The binder, an antibody Fv, covered a mostly helical surface of an Rrf2 family transcriptional regulator from Actinomycetota. Acidic side chains ran along the helices, beside a patch of strand and loop with exposed nonpolar groups.

Target: MRLTQKSKYAVRALMELALDECGSPLGVTELARRQRIPERFLEQIFGDLRRAKILHSHRGARGGFCFAVSPEEVTILDVVEVLDGEIRPARCSAGGQCYIADAPLCVTSKIWDEAREALEGVFGRYTIAQVAAAERASRADHAARAGSDTPETPETQSPFASSLR

Starting Fv: VH: QVQLVQSGAEVKKPGASVKVSCKGSGYVFAYLAIHWVRQAPGQRLEWIGEIDPEDGETKYNQKFKGRVTLTVDISASTAYMELSSLRSEDTAVYYCARSTTTRRFKLRIWGQGTLVTVSS VL: DVVMTQSPLSLPVTPGEPASISCRSSQSLVSSSGYSQLNWYLQKPGQSPQLLIYGASIRLSGVPDRFSGSGSGTDFTLKISRVEAEDVGVYYCMQALQLPPTFGQGTKVEIK

Predicted structure:
């Protein structure tokens, strides 16, 4: 099973929105630029999140999006379920139809249900606020290293150092 | 900060009505249902009803049918629960609570509670 | 209404020891999507209820990992692997499948 690009982009964009400490709405164009997300795709993603009432839109010159609820309340599971639907490792998971149509019990369904529960447990524990806090700490640490010439820091930095953040 | 702040304690006589307020802040009030739950002394929690602030749609526990009215004032970000024809067994702490966007009864945010005492 | 039955109703625990609370429903709590619609709340002394676990097993963010929920259908369990002093209070299960949502009687966890 694989998360769609929708959910991955959504989490990155929501993280960026949460980092901005939304005192004013942030536009899709700016978020798309910061996170290198195709703008039209992010428009669709944020449209879906607004319809799900995770985001609230504002119009006008200061238009854009803010969280409709605290990012402390928005789990990764919420985002995945809004954009990709229920987590289904296999067709017969979560009460789906078994590949043996007349079987009284699909013997592999227990394994798939356990996998689904494990994924939901992980995604339900993490919030956008936690992701943003981790990223904020990572950016602060990277900025501190980039601004100093310490003996432990090589003079030449990896070409991927900033891109890994 | 997300909060639900309720009005203060009330003392009422049997037969009267009480109206408890619940002011939400830190989120878009119109987007999430407000639920009402009560707890009589030493008793379990008991769901009273819910209101969707966006369209005013209500659902009530049939136990309170005809005695409870839920309303909202969106401009004030405030929900109200009015319980009429009060009886001594209505003495309880009344809570408002708010759902989440994806699960109707995932009541994550709760008000501080309002004690309503009904005594002759 | 769906009747929710908790056991035990009182649970004195020595700090550091495990605790286990049972919740049983009068009918299945499995929704059409296959999820068990069972939530666990803690009401600490003098406080409002706080959500710990939803969907029978999904721990809310910020809830310590010593709390775990399990079960499906009609039988559910909340476990605390190592009880701490801050865990005292009344634990309620709540079914969230049918109107009205209904709560169990509560299990009072206290330090002995």
């Amino acid at each position: 099973m694989r998360l769609t690009q929708k959910s991955k982009y959504a989490v990155r964009a929501l993280m960026e929105l949460a980092l901005d400490e939304c005192g004013s709405p942030l536009g899709v164009t700016e978020l798309a630029r910061r996170q290198r997300i195709p703008e039209r795709f992010l428009e669709q993603i944020f449209g879906d999140l607004r319809r799900a009432k995770i985001l609230h839109s504002h119009r006008g010159a200061r238009g854009g999006f803010c969280f409709a609820v605290s990012p402390e309340e928005v789990t990764i599971l919420d985002v995945v379920e809004v954009l990709d639907g229920e987590i289904r490792p296999a067709r017969c998971s979560a009460g789906g139809q078994c590949y043996i149509a007349d079987a009284p019990l699909c013997v592999t369904s227990k394994i798939w249900d356990e996998a689904r529960e494990a994924l939901e447990g992980v995604f339900g524990r993490y919030t956008i606020a936690q992701v943003a806090a981790a990223e904020r700490a990572s950016r602060a640490d990277h900025a501190a290293r980039a601004g100093s010439d310490t003996p432990e820091t090589p003079e030449t930095q990896s070409p991927f150092a900033s891109s890994l953040r | 900060q997300v909060q639900l702040v309720q009005s203060g304690a009330e003392v009422k006589k049997p037969g009267a009505s009480v109206k408890v307020s619940c002011k939400g802040s830190g989120y878009v009030f119109a987007y999430l249902a407000i639920h009402w739950v009560r707890q009589a002394p030493g008793q379990r929690l008991e769901w009273i009803g819910e209101i969707d602030p966006e369209d005013g749609e209500t659902k009530y526990n049939q136990k309170f049918k005809g005695r409870v009215t839920l309303t909202v004032d969106i401009s004030a970000s405030t929900a109200y629960m009015e319980l009429s024809s009060l009886r001594s067994e209505d003495t309880a702490v009344y809570y408002c609570a708010r759902s989440t966007t994806t699960r109707r009864f995932k009541l994550r945010i709760w008000g501080q509670g309002t004690l309503v005492t009904v005594s002759s | 209404d769906v009747v929710m039955t908790q056991s035990p109703l009182s649970l004195p625990v020595t700090p550091g020891e495990p605790a286990s609370i049972s919740c049983r429903s009068s009918q299945s709590l499995v929704s059409s999507s296959g999820y068990s619609q069972l939530n666990w709340y803690l009401q600490k002394p003098g406080q409002s209820p706080q959500l710990l676990i939803y969907g029978a097993s999904i721990r809310l963010s910020g809830v310590p990992d010593r709390f775990s929920g399990s079960g499906s259908g009609t039988d559910f369990t909340l476990k605390i692997s190592r009880v701490e002093a801050e865990d005292v209070g009344v634990y309620y299960c709540m079914q969230a499948l049918q109107l009205p949502p209904t709560f169990g009687q509560g299990t009072k966890v206290e330090i002995k």

Structures and outcomes were computed, with predictions rather than assays deciding each verdict. HC and LC mark the binder's heavy and light chains, unmarked residues are the target's, and numbering is sequential along each chain. Each trial started from the best design so far, the parent.

Scoring of HC Y31Q placed its predicted binding far below the parent's. HC Tyr31, in CDR-H1, had rested against Lys53, His56 and Ala68 and hydrogen-bonded to His56. Glutamine gave no reliable pose, suggesting that a flexible amide could not replace the ring's broad surface.

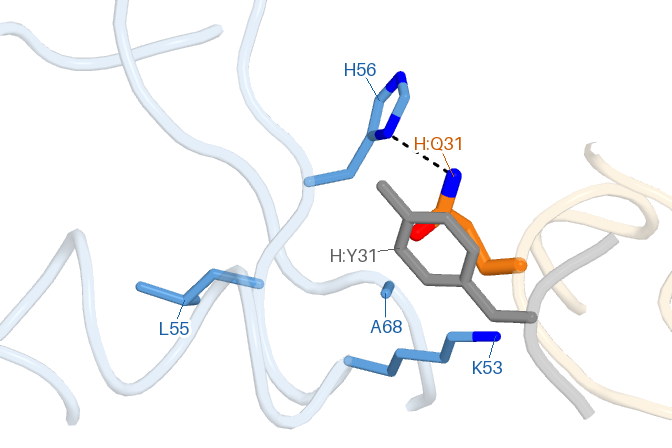
HC Y31Q, old side chain gray and new orange, with target Lys53, His56 and Ala68 in blue. Throughout, dashed lines are the polar contacts of just the one model drawn; the description keeps to bonds found in a majority of the models.

HC Y27L appeared highly detrimental to predicted binding. This CDR-H1 tyrosine had lain against Val69, and with leucine the complex could not be placed confidently. Hydrophobicity alone was apparently insufficient.

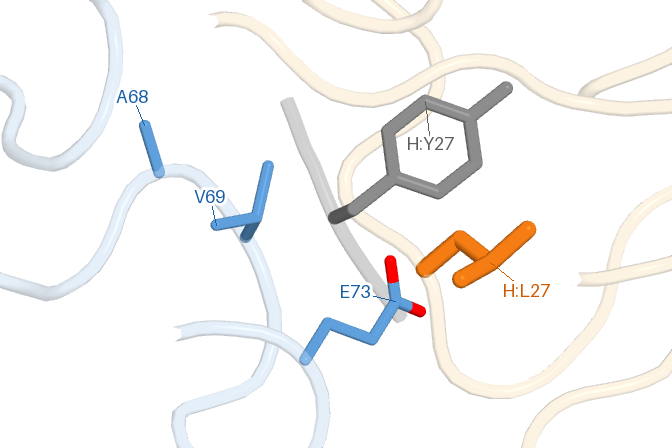
HC Y27L beside Ala68, Val69 and Glu73.

The next swap was LC Y35K, and the predicted outcome was an improvement, making it the parent. In CDR-L1, tyrosine had touched Glu86, Arg116 and Glu120, hydrogen-bonding to the last. Lysine still touched Glu86 and formed salt bridges with Glu81 and Glu120, so its charge probably suited this acidic patch.

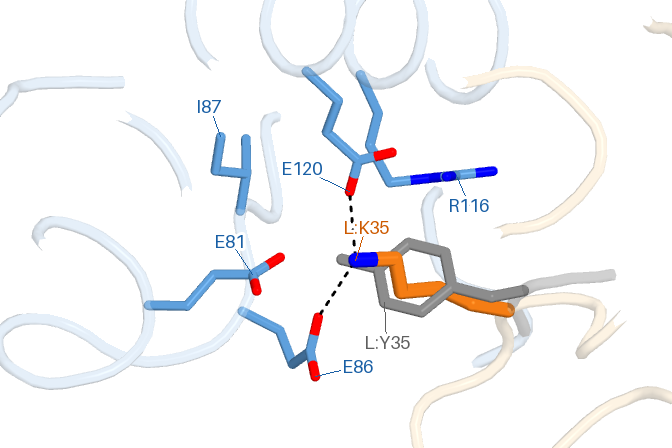
LC Y35K among Glu81, Glu86 and Glu120.

HC G26Q with LC K35Y ranked far below the parent in the prediction. No dependable pose remained. Restoring tyrosine removed the lysine's charge, but the starting design had docked with that tyrosine. Suspicion therefore fell on replacing HC Gly26, which only grazed Ser70 but may have shaped CDR-H1.

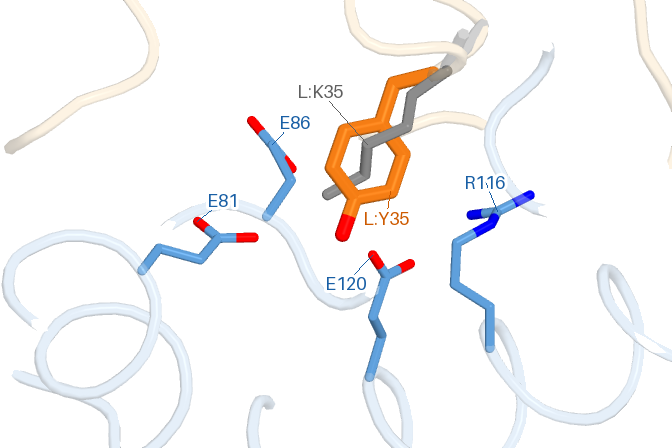
LC K35Y laid onto the parent's pose, near Glu81 and Glu120.

HC Y27V with LC S61Y looked severely damaging to modelled binding. The pair removed the ring against Val69 and enlarged a CDR-L2 serine that had brushed Gly124, Arg125, Thr127 and Gln130. The pose became uncertain, echoing the earlier loss of HC Tyr27, though neither swap was isolated.

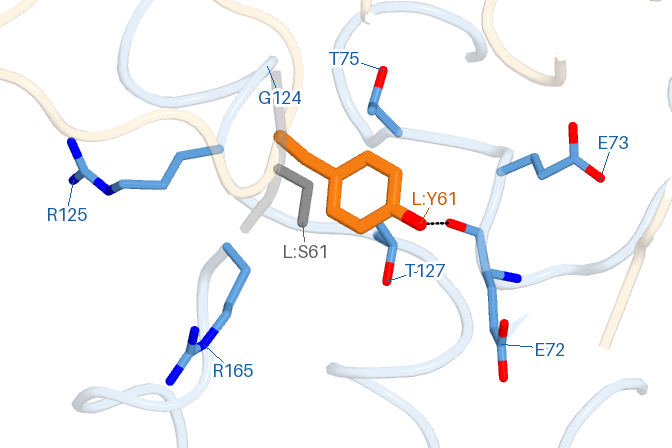
LC S61Y near Glu72, Arg125 and Thr127.

LC I58L and LC P101L came next; predicted binding improved, and both were carried forward. LC Leu58 lay against Glu120 as isoleucine had, while LC position 101, in CDR-L3, made no lasting target contact either way. Elsewhere, LC Ser33 gained a backbone hydrogen bond to Arg116, HC Leu32 left Val69, and LC Lys35 left Glu86. These shifts did not clearly explain the gain.

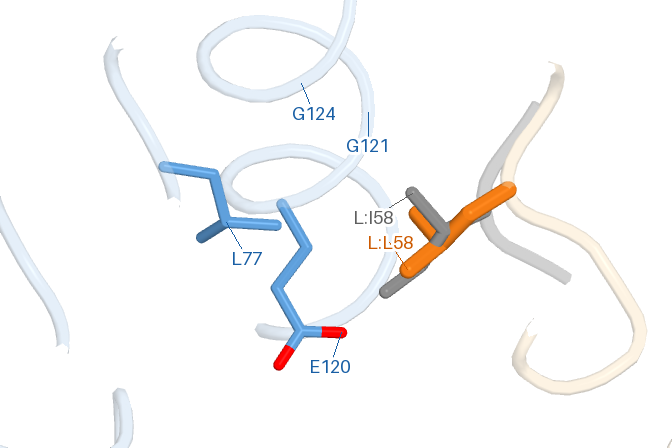
LC I58L beside Leu77 and Glu120.

The prediction put HC T101V with LC S33N about level with the parent, which stayed. In CDR-H3, valine kept threonine's contacts with Ile54 and Val69 but lost Lys53. The asparagine added a hydrogen bond to Glu86, while HC Arg108 lost its salt bridge to Glu73. Gains and losses may have cancelled.

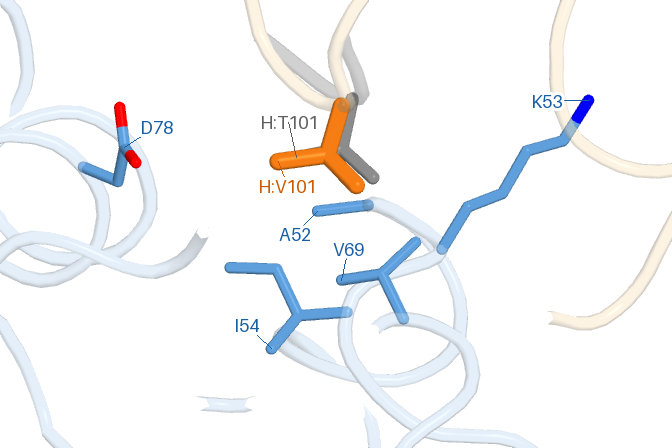
HC T101V with Lys53, Ile54 and Val69.

LC G34S appeared inconsequential for predicted binding and was not kept. This CDR-L1 glycine had made a main-chain hydrogen bond with Ala94. Serine touched Ala94 and Gly95 and bonded to their backbones, perhaps gaining only enough to pay for the water displaced.

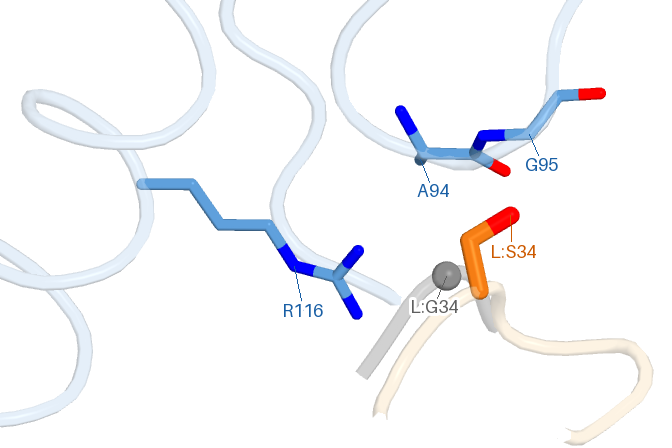
LC G34S beside Ala94 and Gly95.

With HC V28G, the computed outcome was a steep decline. Glycine preserved the main-chain hydrogen bond to Ala68 but lost valine's packing against His56 and Ala68. Neighbouring binder residues picked up contacts with Val69, Ser70 and Pro71, while others to Lys53, Glu73 and Arg116 disappeared. The branched side chain probably both filled space and steadied CDR-H1.

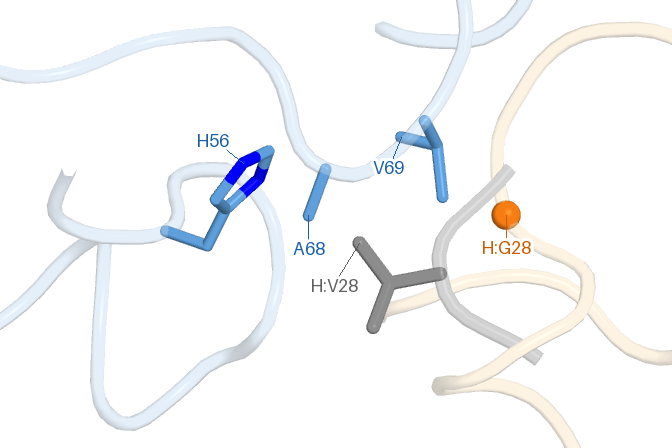
HC V28G with His56, Ala68 and Val69.

Scoring put HC G26S with HC R108N far below the parent in predicted binding. The glycine near Ser70 and the CDR-H3 arginine paired with Glu73 were both gone, and no trustworthy pose emerged. Either swap could have been responsible, although this was the second collapse involving HC Gly26.

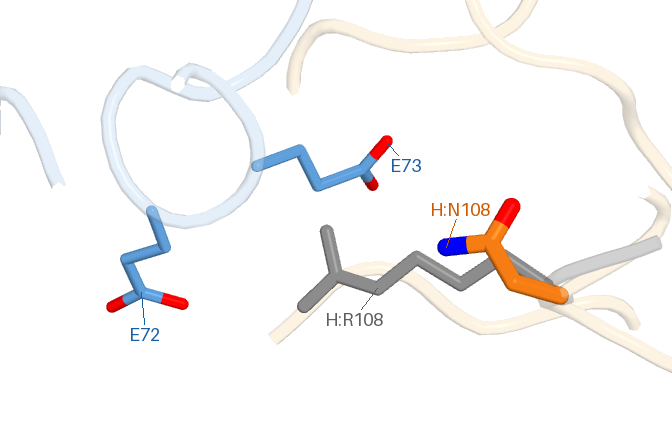
HC R108N near Glu72 and Glu73.

LC S32D with LC S33N seemed neutral for modelled binding, so the parent stood. Aspartate lost the backbone hydrogen bond that LC Ser32 had made to Arg88, while asparagine again bonded to Glu86, plausibly an even trade.

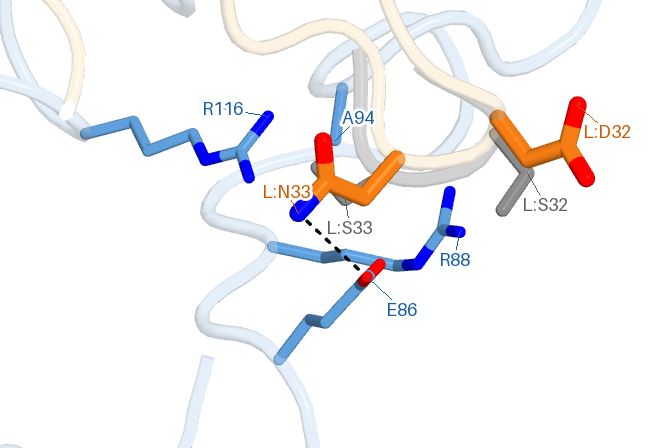
LC S32D and LC S33N with Glu86, Arg88 and Arg116.

Another trial combined HC T102I and HC R108L, with no appreciable predicted change, and was set aside. Isoleucine exchanged threonine's hydrogen bond to Asp78 for packing that extended from Asp78 to Val82. Leucine still touched Glu73 but could not form the salt bridge, which thus seemed dispensable in this pairing.

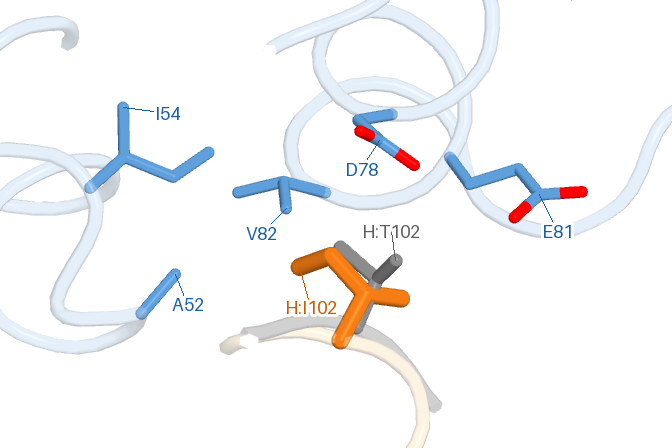
HC T102I beside Asp78 and Val82.

HC T101P with HC T102I ranked above the parent in predicted binding and replaced it. Proline retained threonine's contacts with Lys53, Ile54 and Val69, and isoleucine again reached Asp78 and Val82. Proline may have stiffened CDR-H3, or isoleucine's packing may have paid off with HC Arg108 present; neither swap was tested alone.

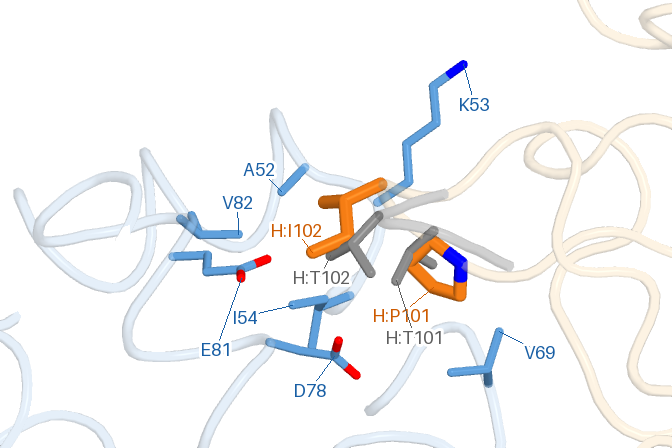
HC T101P and HC T102I with Ile54, Val69, Asp78 and Val82.

HC P101Q with LC S33Q appeared detrimental to computed binding. HC Gln101 kept Lys53 and Ile54 but lost Val69, and LC Gln33 merely skimmed Glu86, Arg88 and Ala94, where serine had sat against Glu86. Both longer, flexible side chains seemed to fit less snugly.

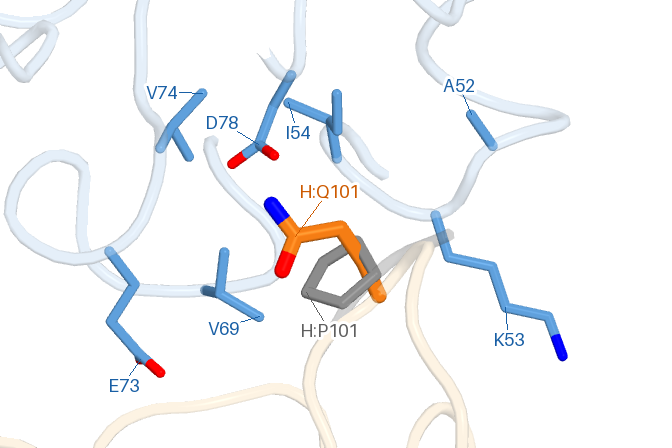
HC P101Q near Lys53, Ile54 and Val69.

LC S33N was paired with LC S61Y, and predicted binding was essentially unchanged, leaving the parent in place. Asparagine added its bond to Glu86. Tyrosine reached Glu72, Glu73, Thr75 and Thr127 and bonded to the Glu72 backbone, while HC Arg108 lost its packing against Glu73. The extra contacts brought no net benefit, but tolerance of this tyrosine pointed to HC Y27V in the earlier collapse.

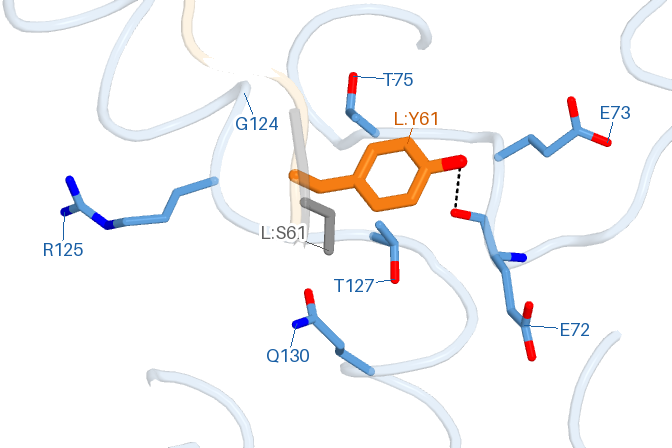
LC S61Y with Glu72, Glu73, Thr75 and Thr127.

The best design carried HC T101P and T102I with LC Y35K, I58L and P101L, and its predicted binding ranked far above the start's, with a confidently modelled interface.

Final Fv: VH: QVQLVQSGAEVKKPGASVKVSCKGSGYVFAYLAIHWVRQAPGQRLEWIGEIDPEDGETKYNQKFKGRVTLTVDISASTAYMELSSLRSEDTAVYYCARSTPIRRFKLRIWGQGTLVTVSS VL: DVVMTQSPLSLPVTPGEPASISCRSSQSLVSSSGKSQLNWYLQKPGQSPQLLIYGASLRLSGVPDRFSGSGSGTDFTLKISRVEAEDVGVYYCMQALQLPLTFGQGTKVEIK

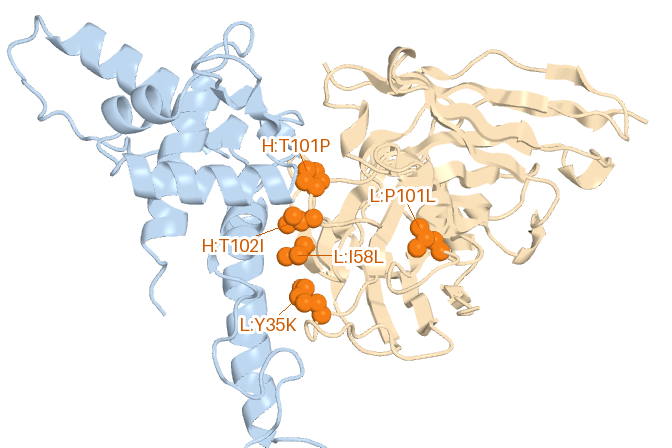
The final complex, target pale blue and binder pale orange, with side chains changed from the start as orange spheres.

Taken together, the predictions favored an intact CDR-H1 on the His56, Ala68 and Val69 patch: aromatic HC Tyr27 and Tyr31, branched HC Val28 and probably HC Gly26. In CDR-H3 they favored the compact nonpolar pair of HC Pro101 and Ile102, facing Ile54, Val69 and Val82. The acidic helices were best met by positive charge, most clearly LC Lys35 at Glu120, alongside HC Arg98 and Arg108 at Glu73 and HC Arg103 at Asp78 and Glu81. Extra hydrogen bonds from the light chain's edges offered little. What the predictions argued against was stripping rings or bulk from CDR-H1, and placing long polar side chains at HC 101 and LC 33 together.